Biochemist: An arginine sits among leucines and phenylalanines at this site on MacB, the macrolide export ATP-binding/permease protein. What does such a surface want from a 67-residue minibinder?

The target sequence is: MLTVKDLHKSYQVGKTTYEVLKGVSLTVEKGEFVAVMGPSGSGKTTLLNCISCYIPIDSGEIMLGDRQLANLSEDALAKVRNRQLGFVFQDFLLLDGLTVRENILLPAIIGGAVTGQTEARADQLCDVFGISAIRDKYPAEISGGEKQRTAVARALINHPLLILADEPTGNLDSKSSRAVIRSFEQAKESLEATIFMVTHDSFAASFCDRVVILRDGVVWRTLEKGATDRTAFQDQLLDAIRDMGKE

The starting binder is: MTEDERKIARAAETARRFFRKYGPPKNRAAFELLFFYLRMQLPPEYHDELYEALREAVEEVEEEMRR

The predicted pose of the binder on its target:
């Protein structure tokens, strides 16, 4: 589904070049839930921005589905962002002036593509995430957990190939974090969603199928959950992070 | 008008129609979320110009609603 190969990205500030990604390679298979972890300055956000078509790469390849992103015109990249990527934000940013259902439709409303099929999709997503009863309510009238499920549903409205999540559990307690992750698991199980999450939170990452750890712009280690239970996998992630700090 | 200027104008007009229907954004977070979705339609080098066009669109609709 997603293939990143030998990805390089630098920034120019004045006369100084700051190399942020130094040959990052990773893959995400269809239906996988993958996290990228790393300390501040590791390149996590830059990697997310490159995959999202928000910033250009300096060299390397990003393959999304059958498409090599580096070969696309700016018009084609805009279509990738709008139609093939879904986005989940840290704070579940919903528009208070829109109902739950309208918030789910927001990417289609902005894109000028609301149809009967899009509206039926919004209703289907409400069913999948258990928010049908509140679909006509406004964000001020619903719980934080219901806001979270609404934001995940919104990311899925355009049938994206890949969901990009930027610190989706941010400053949440463990109960709230689990609820957000359950929404991603529901998307994966019910809709075969493919999910790429950037996080510093080992609890959130422990629910993923694989975790890629970045350090100083390179892949330091990749851990696969496999048959390991969540708690044991979290311990493995914490151990890996401690080992990275000793090097 | 260049093609990129036309894209910005279309995005601003989309925003004005949205604001007239659902109300202009009441705070910075709401504005930034709308900007995020609208900017997806444009190359990054035009995002600053889009941001200003959207600020103008908000002010225009707010003035219309006060009349």
């Amino acid at each position: 589904m997603l293939t990143v190969k030998d990805l390089h990205k630098s920034y120019q500030v004045g006369k100084t070049t700051y190399e942020v990604l130094k040959g990052v390679s990773l893959t995400v298979e269809k239906g996988e839930f993958v996290a990228v972890m790393g300390p501040s300055g590791s390149g996590k956000t830059t990697l997310l921005n490159c995959i999202s078509c928000y910033i250009p790469i300096d060299s390397g390849e990003i393959m999304l589905g059958d498409r090599q992103l580096a070969n696309l015109s700016e018009d084609a990249l805009a279509k990738v962002r709008n139609r093939q990527l879904g986005f989940v934000f840290q704070d579940f940013l919903l528009l208070d002036g829109l109902t739950v259902r309208e918030n789910i439709l927001l990417p289609a409303i902005i894109g000028g593509a609301v149809t009967g099929q899009t509206e039926a999709r919004a209703d289907q997503l409400c069913d999948v995430f258990g928010i049908s009863a509140i679909r006509d309510k406004y964000p001020a009238e619903i719980s934080g957990g219901e806001k979270q499920r609404t934001a995940v549903a919104r990311a899925l409205i355009n049938h994206p190939l890949l969901i990009l999540a930027d610190e989706p559990t941010g400053n949440l307690d463990s109960k709230s974090s689990r609820a957000v992750i359950r929404s991603f698991e529901q998307a994966k199980e019910s809709l075969e969603a493919t999910i790429f999450m950037v996080t510093h939170d080992s609890f959130a990452a422990s629910f993923c199928d694989r975790v890629v750890i970045l350090r100083d712009g390179v892949v330091w280690r990749t851990l696969e959950k496999g048959a390991t239970d969540r708690t044991a996998f979290q311990d493995q992630l914490l151990d890996a992070i401690r080992d990275m700090g000793k090097e | 008008m260049t093609e990129d200027e036309r894209k910005i104008a279309r995005a601003a007009e989309t925003a004005r129609r949205f604001f007239r229907k659902y109300g202009p954004p009441k705070n910075r977070a709401a504005f930034e979320l709308l900007f995020f979705y609208l900017r997806m339609q444009l190359p990054p080098e035009y995002h600053d110009e889009l941001y200003e066009a959207l600020r103008e669109a908000v002010e225009e609709v707010e003035e219309e609603m006060r009349r």

Structural biologist: Both the complexes and the binding outcomes drawn from them are computed, not measured. Each mutant is made from the running best and compared with it.

Biochemist: Take F36→L, in the binder's second helix, where the ring lies against target F87 and F89.

Structural biologist: Predicted affinity decreases sharply. Leucine still reaches target F89 but loses F87, so it is probably too small to span both rings.

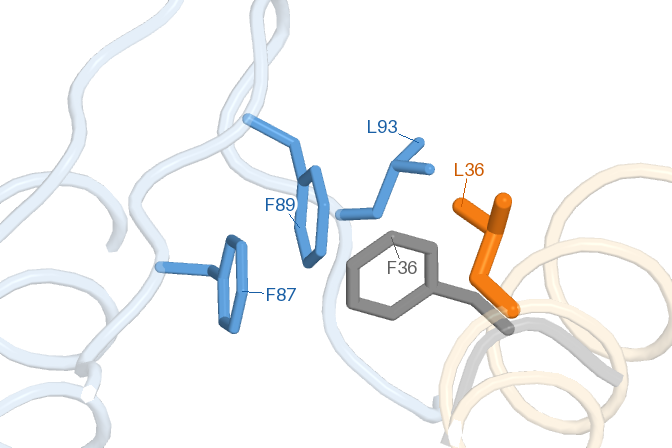
F36→L is shown with target F87, F89 and L93, the old side chain in gray, the new in orange and target residues in blue. In every panel, a dashed line is a polar contact in that particular model; the text counts only contacts that most of the models share.

Biochemist: What about L33→E, L34→Y and P44→M together? Binder L33 nestles among target F89, L93, L94, L95 and R154, while its neighbor L34 touches target L95. The proline, in the third helix, grazes target Y54 and E74.

Structural biologist: That mutant ranks far worse, and its placement is too uncertain to read contacts. Burying a carboxylate among oily side chains could be costly, but no single edit can be blamed.

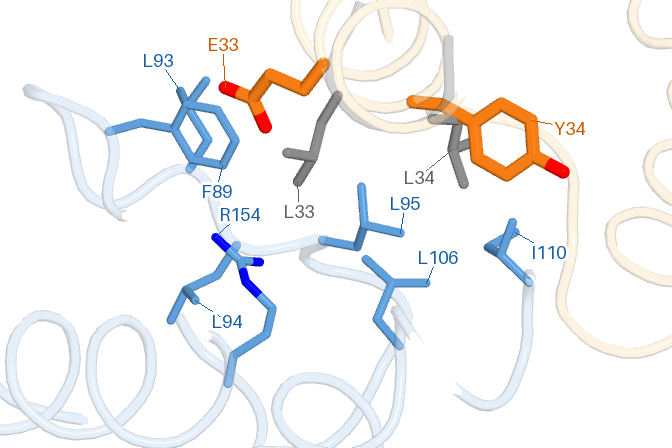
L33→E and L34→Y are overlaid on the earlier design's pose, with target F89, L93, L94, L95, L106, I110 and R154.

Biochemist: And Y22→H, L33→F and R39→Y? Binder Y22, in the first helix, rests on target L98 and I109. The leucine fills that same patch, and the second-helix arginine packs against and hydrogen-bonds to target Y54.

Structural biologist: By the model, it is much less likely to bind, again with no reliable placement. Phenylalanine may crowd the leucine's space, though either other edit could be responsible.

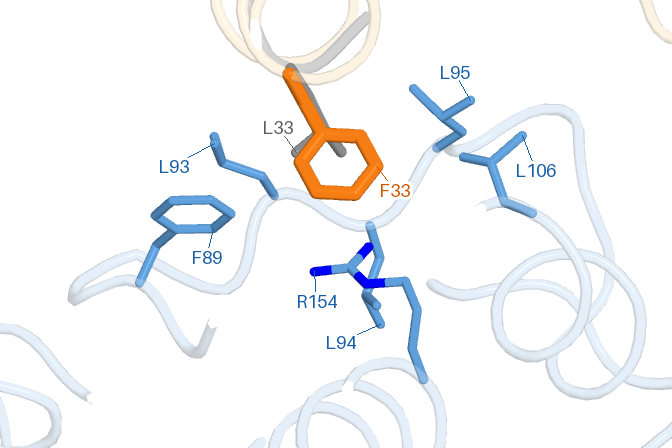
L33→F is shown with target F89, L93, L94, L95, L106 and R154.

Biochemist: How does L38→F fare? That second-helix leucine leans on target I110.

Structural biologist: Predicted affinity increases, making this the running best. The ring also meets target I110, and binder Y22 picks up target E102. A broader side chain plausibly covers the isoleucine more fully.

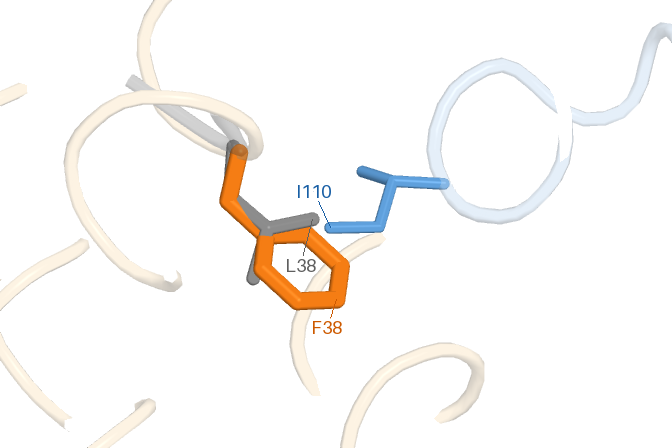
L38→F is shown beside target I110.

Biochemist: Consider Y22→M, A30→K and Q41→M. The tyrosine now touches target L98, E102 and I109. In the second helix, the alanine skims target L95, and the glutamine brushes target A78, N82 and G111.

Structural biologist: The calculation strongly disfavors it. Binder M22 meets target L95, G97 and L98, and binder M41 meets target N82 and G111. The lysine makes a salt bridge with target D96 and a hydrogen bond to the backbone of target L94. But binder F18 loses target L95 and L98, binder M40 stops packing on target N82, and binder D4 nears the like-charged target D75. The new polar contacts apparently cannot pay for the disruption.

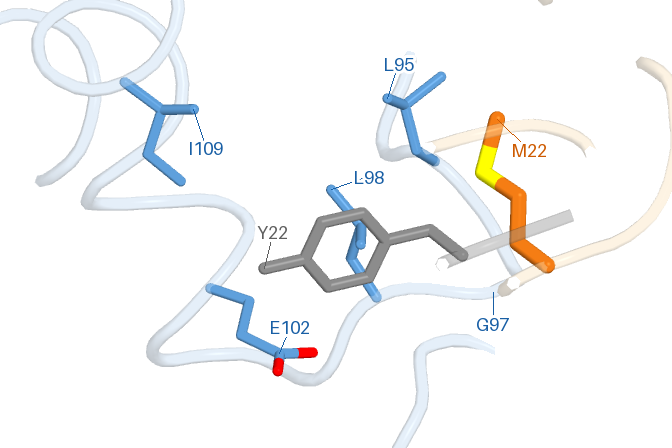
Y22→M is shown with target L95, G97, L98, E102 and I109.

Biochemist: What of A29→S, M40→Q and P43→A? In the second helix, the alanine hardly reaches target L93, while the methionine touches target Y54, R81, N82 and F87, its backbone hydrogen-bonding to N82. The loop proline sits against target E74.

Structural biologist: It ranks better, and all three edits carry forward. The serine packs against target L93, and the new alanine keeps target E74. The glutamine lies on target R81 and bonds to it through its own backbone, while binder P44 gains target Y54. A polar residue may suit this polar edge, but the credit cannot be divided.

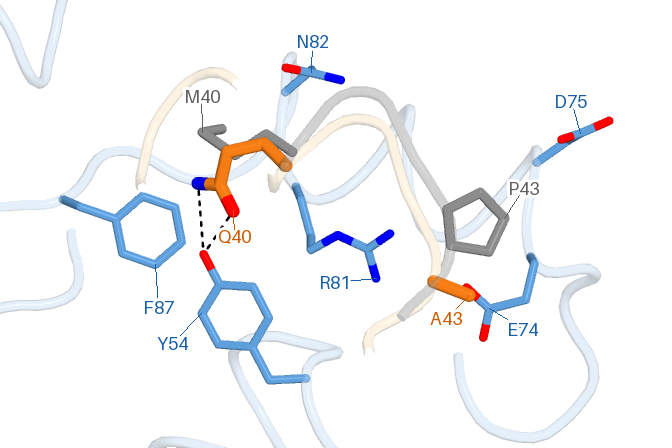
M40→Q and P43→A are shown with target Y54, E74, D75, R81, N82 and F87.

Biochemist: And T14→K? That first-helix threonine only grazes target I110.

Structural biologist: The calculation favors it, so it joins the running best. Lysine hydrogen-bonds to the backbone of target I110, and binder F18 gains contact with that isoleucine. The longer reach may help settle the helix there.

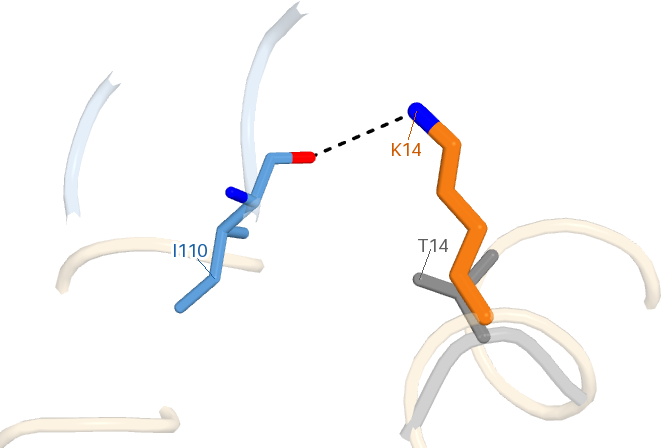
T14→K is shown beside target I110.

Biochemist: What happens with A11→Q, at a first-helix position with no lasting target contact?

Structural biologist: It ranks about the same and is not kept. Glutamine finds no partner either. Binder K14 loses its hydrogen bond, which suggests that this bond alone does not explain the lysine's benefit.

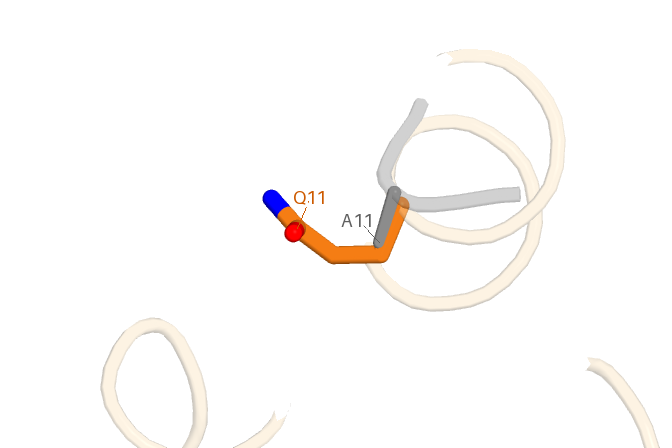
A11→Q is shown with no target residue near enough to draw.

Biochemist: And D4→A? That aspartate, early in the same helix, also lacks a steady target partner.

Structural biologist: Predicted affinity is essentially unchanged, so the aspartate stays. Alanine makes no stable contact, and binder Y22 loses target I109 at no evident cost.

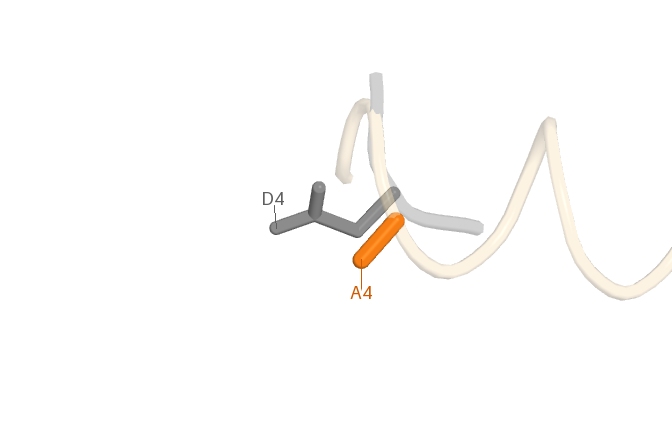
D4→A is shown with no target residue within drawing range.

Biochemist: How about L42→V, in the binder loop, where the leucine's backbone hydrogen-bonds to target R81?

Structural biologist: The calculation has no real preference, and leucine remains. Valine makes the same bond, as one might expect when the main chain does the work.

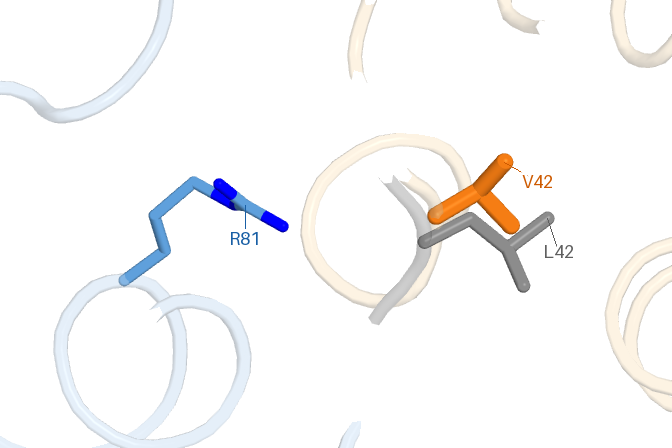
L42→V is shown beside target R81.

Biochemist: What about R67→Q, at the binder's C-terminus, which has no regular contact with the target?

Structural biologist: It ranks roughly level and is set aside. Glutamine does not engage the target either, so this charge seems unimportant.

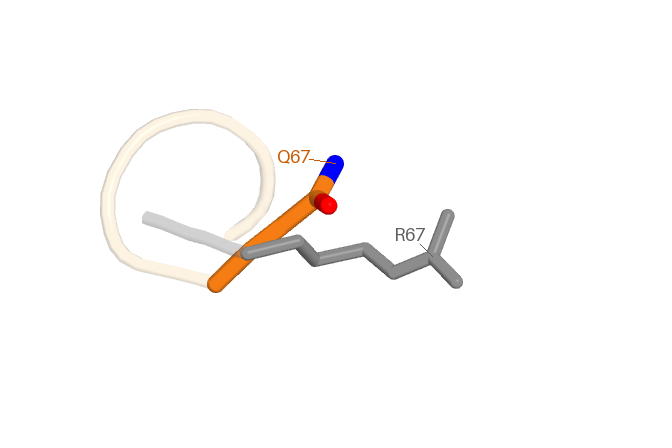
R67→Q is shown with no target residue close enough to include.

Biochemist: And F38→M, replacing the binder ring that rests on target I110?

Structural biologist: Predicted affinity decreases, so phenylalanine stays. Methionine still touches target I110, so the contacts alone do not explain it. A flexible chain may cover that surface less well than a rigid ring.

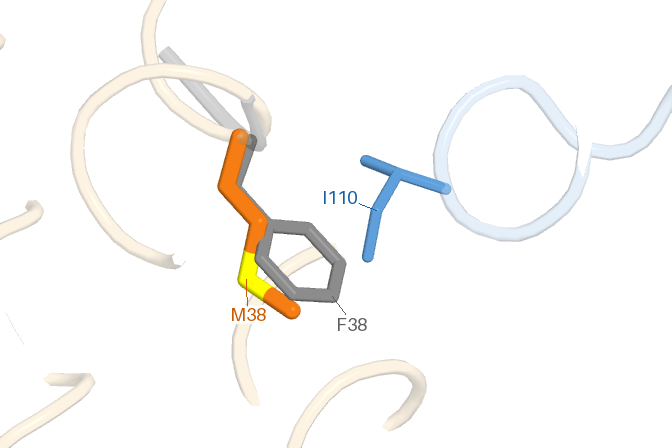
F38→M is shown beside target I110.

Biochemist: Take R28→E, R39→G and Y46→D. Binder R39 lies against target Y54, while binder R28 and Y46, in the second and third helices, have no steady target partners.

Structural biologist: By the model, it is about as likely to bind, and the running best stands. None of the new residues holds a contact, but binder Q40 gains hydrogen bonds to target N82 and the backbone of target R81. Either the arginine's packing is dispensable or those bonds offset its loss.

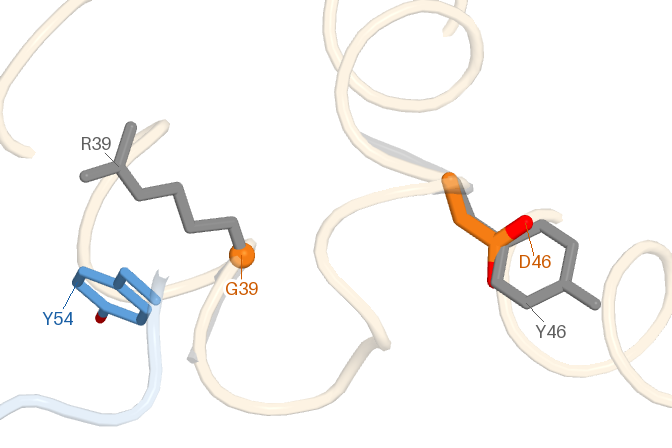
R39→G and Y46→D are shown with target Y54.

Biochemist: What does F38→L do? It swaps the ring on target I110 for the original leucine.

Structural biologist: It ranks far worse and is dropped. Leucine keeps target I110 and binder L33 gains target L106, but binder K14 loses its hydrogen bond. That bond also vanishes harmlessly with A11→Q, so losing the ring is the likelier cause. The penalty exceeds the earlier gain, hinting that the edits adopted since depend on phenylalanine.

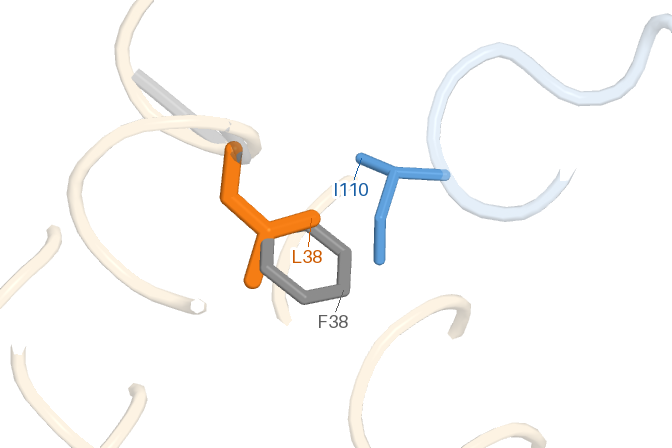
F38→L is shown beside target I110.

Biochemist: And L42→V with Y51→E and M65→R? The leucine's backbone bonds to target R81, and the other two sit in the third helix without lasting target contacts.

Structural biologist: Predicted affinity hardly moves, and none is adopted. Valine preserves the backbone bond, and neither new charge finds a target partner, which probably explains the indifference.

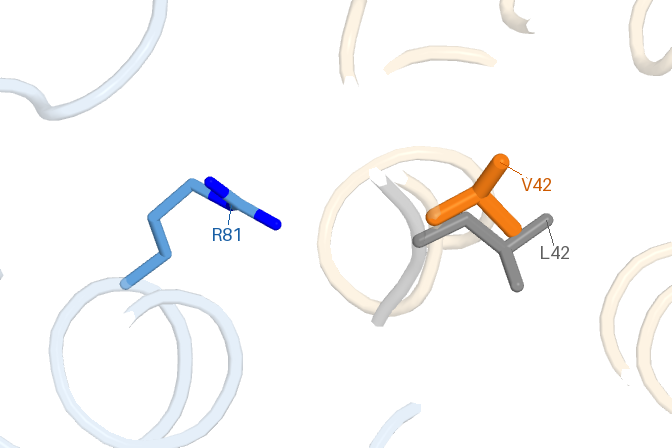
L42→V is shown with target R81.

Biochemist: Which design comes out best overall?

Structural biologist: The one carrying T14→K, A29→S, L38→F, M40→Q and P43→A. It ranks far better than the start, and its interface is predicted with confidence.

Its sequence is: MTEDERKIARAAEKARRFFRKYGPPKNRSAFELLFFYFRQQLAPEYHDELYEALREAVEEVEEEMRR

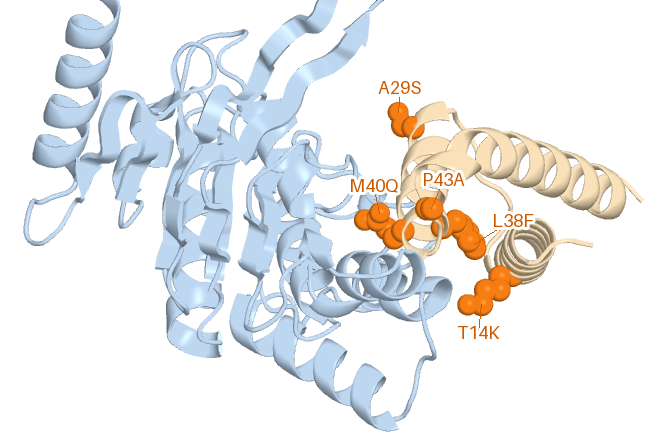
The final complex has the target in pale blue and the binder in pale orange, with side chains that differ from the start as orange spheres.

Biochemist: So what does this target want from a binder?

Structural biologist: The predictions favor broad hydrophobic coverage with polar edges. Single edits support phenylalanine at binder position 36, spanning target F87 and F89, phenylalanine at 38, covering target I110, and lysine at 14, reaching that isoleucine's backbone.

Binder F18, Y22, L33 and L34 cover the rest of the oily patch, binder Y37 hydrogen-bonds to target R154, and binder K7 pairs with target D75, though none is changed alone. Binder S29, Q40 and A43 are favored as a group. At binder position 42, leucine and valine both allow the backbone bond to target R81, and edits away from the interface make little difference.

The calculation disfavors leucine at binder position 36 and leucine or methionine at 38. It also disfavors the combinations that replace binder L33 or Y22, even one that adds a salt bridge.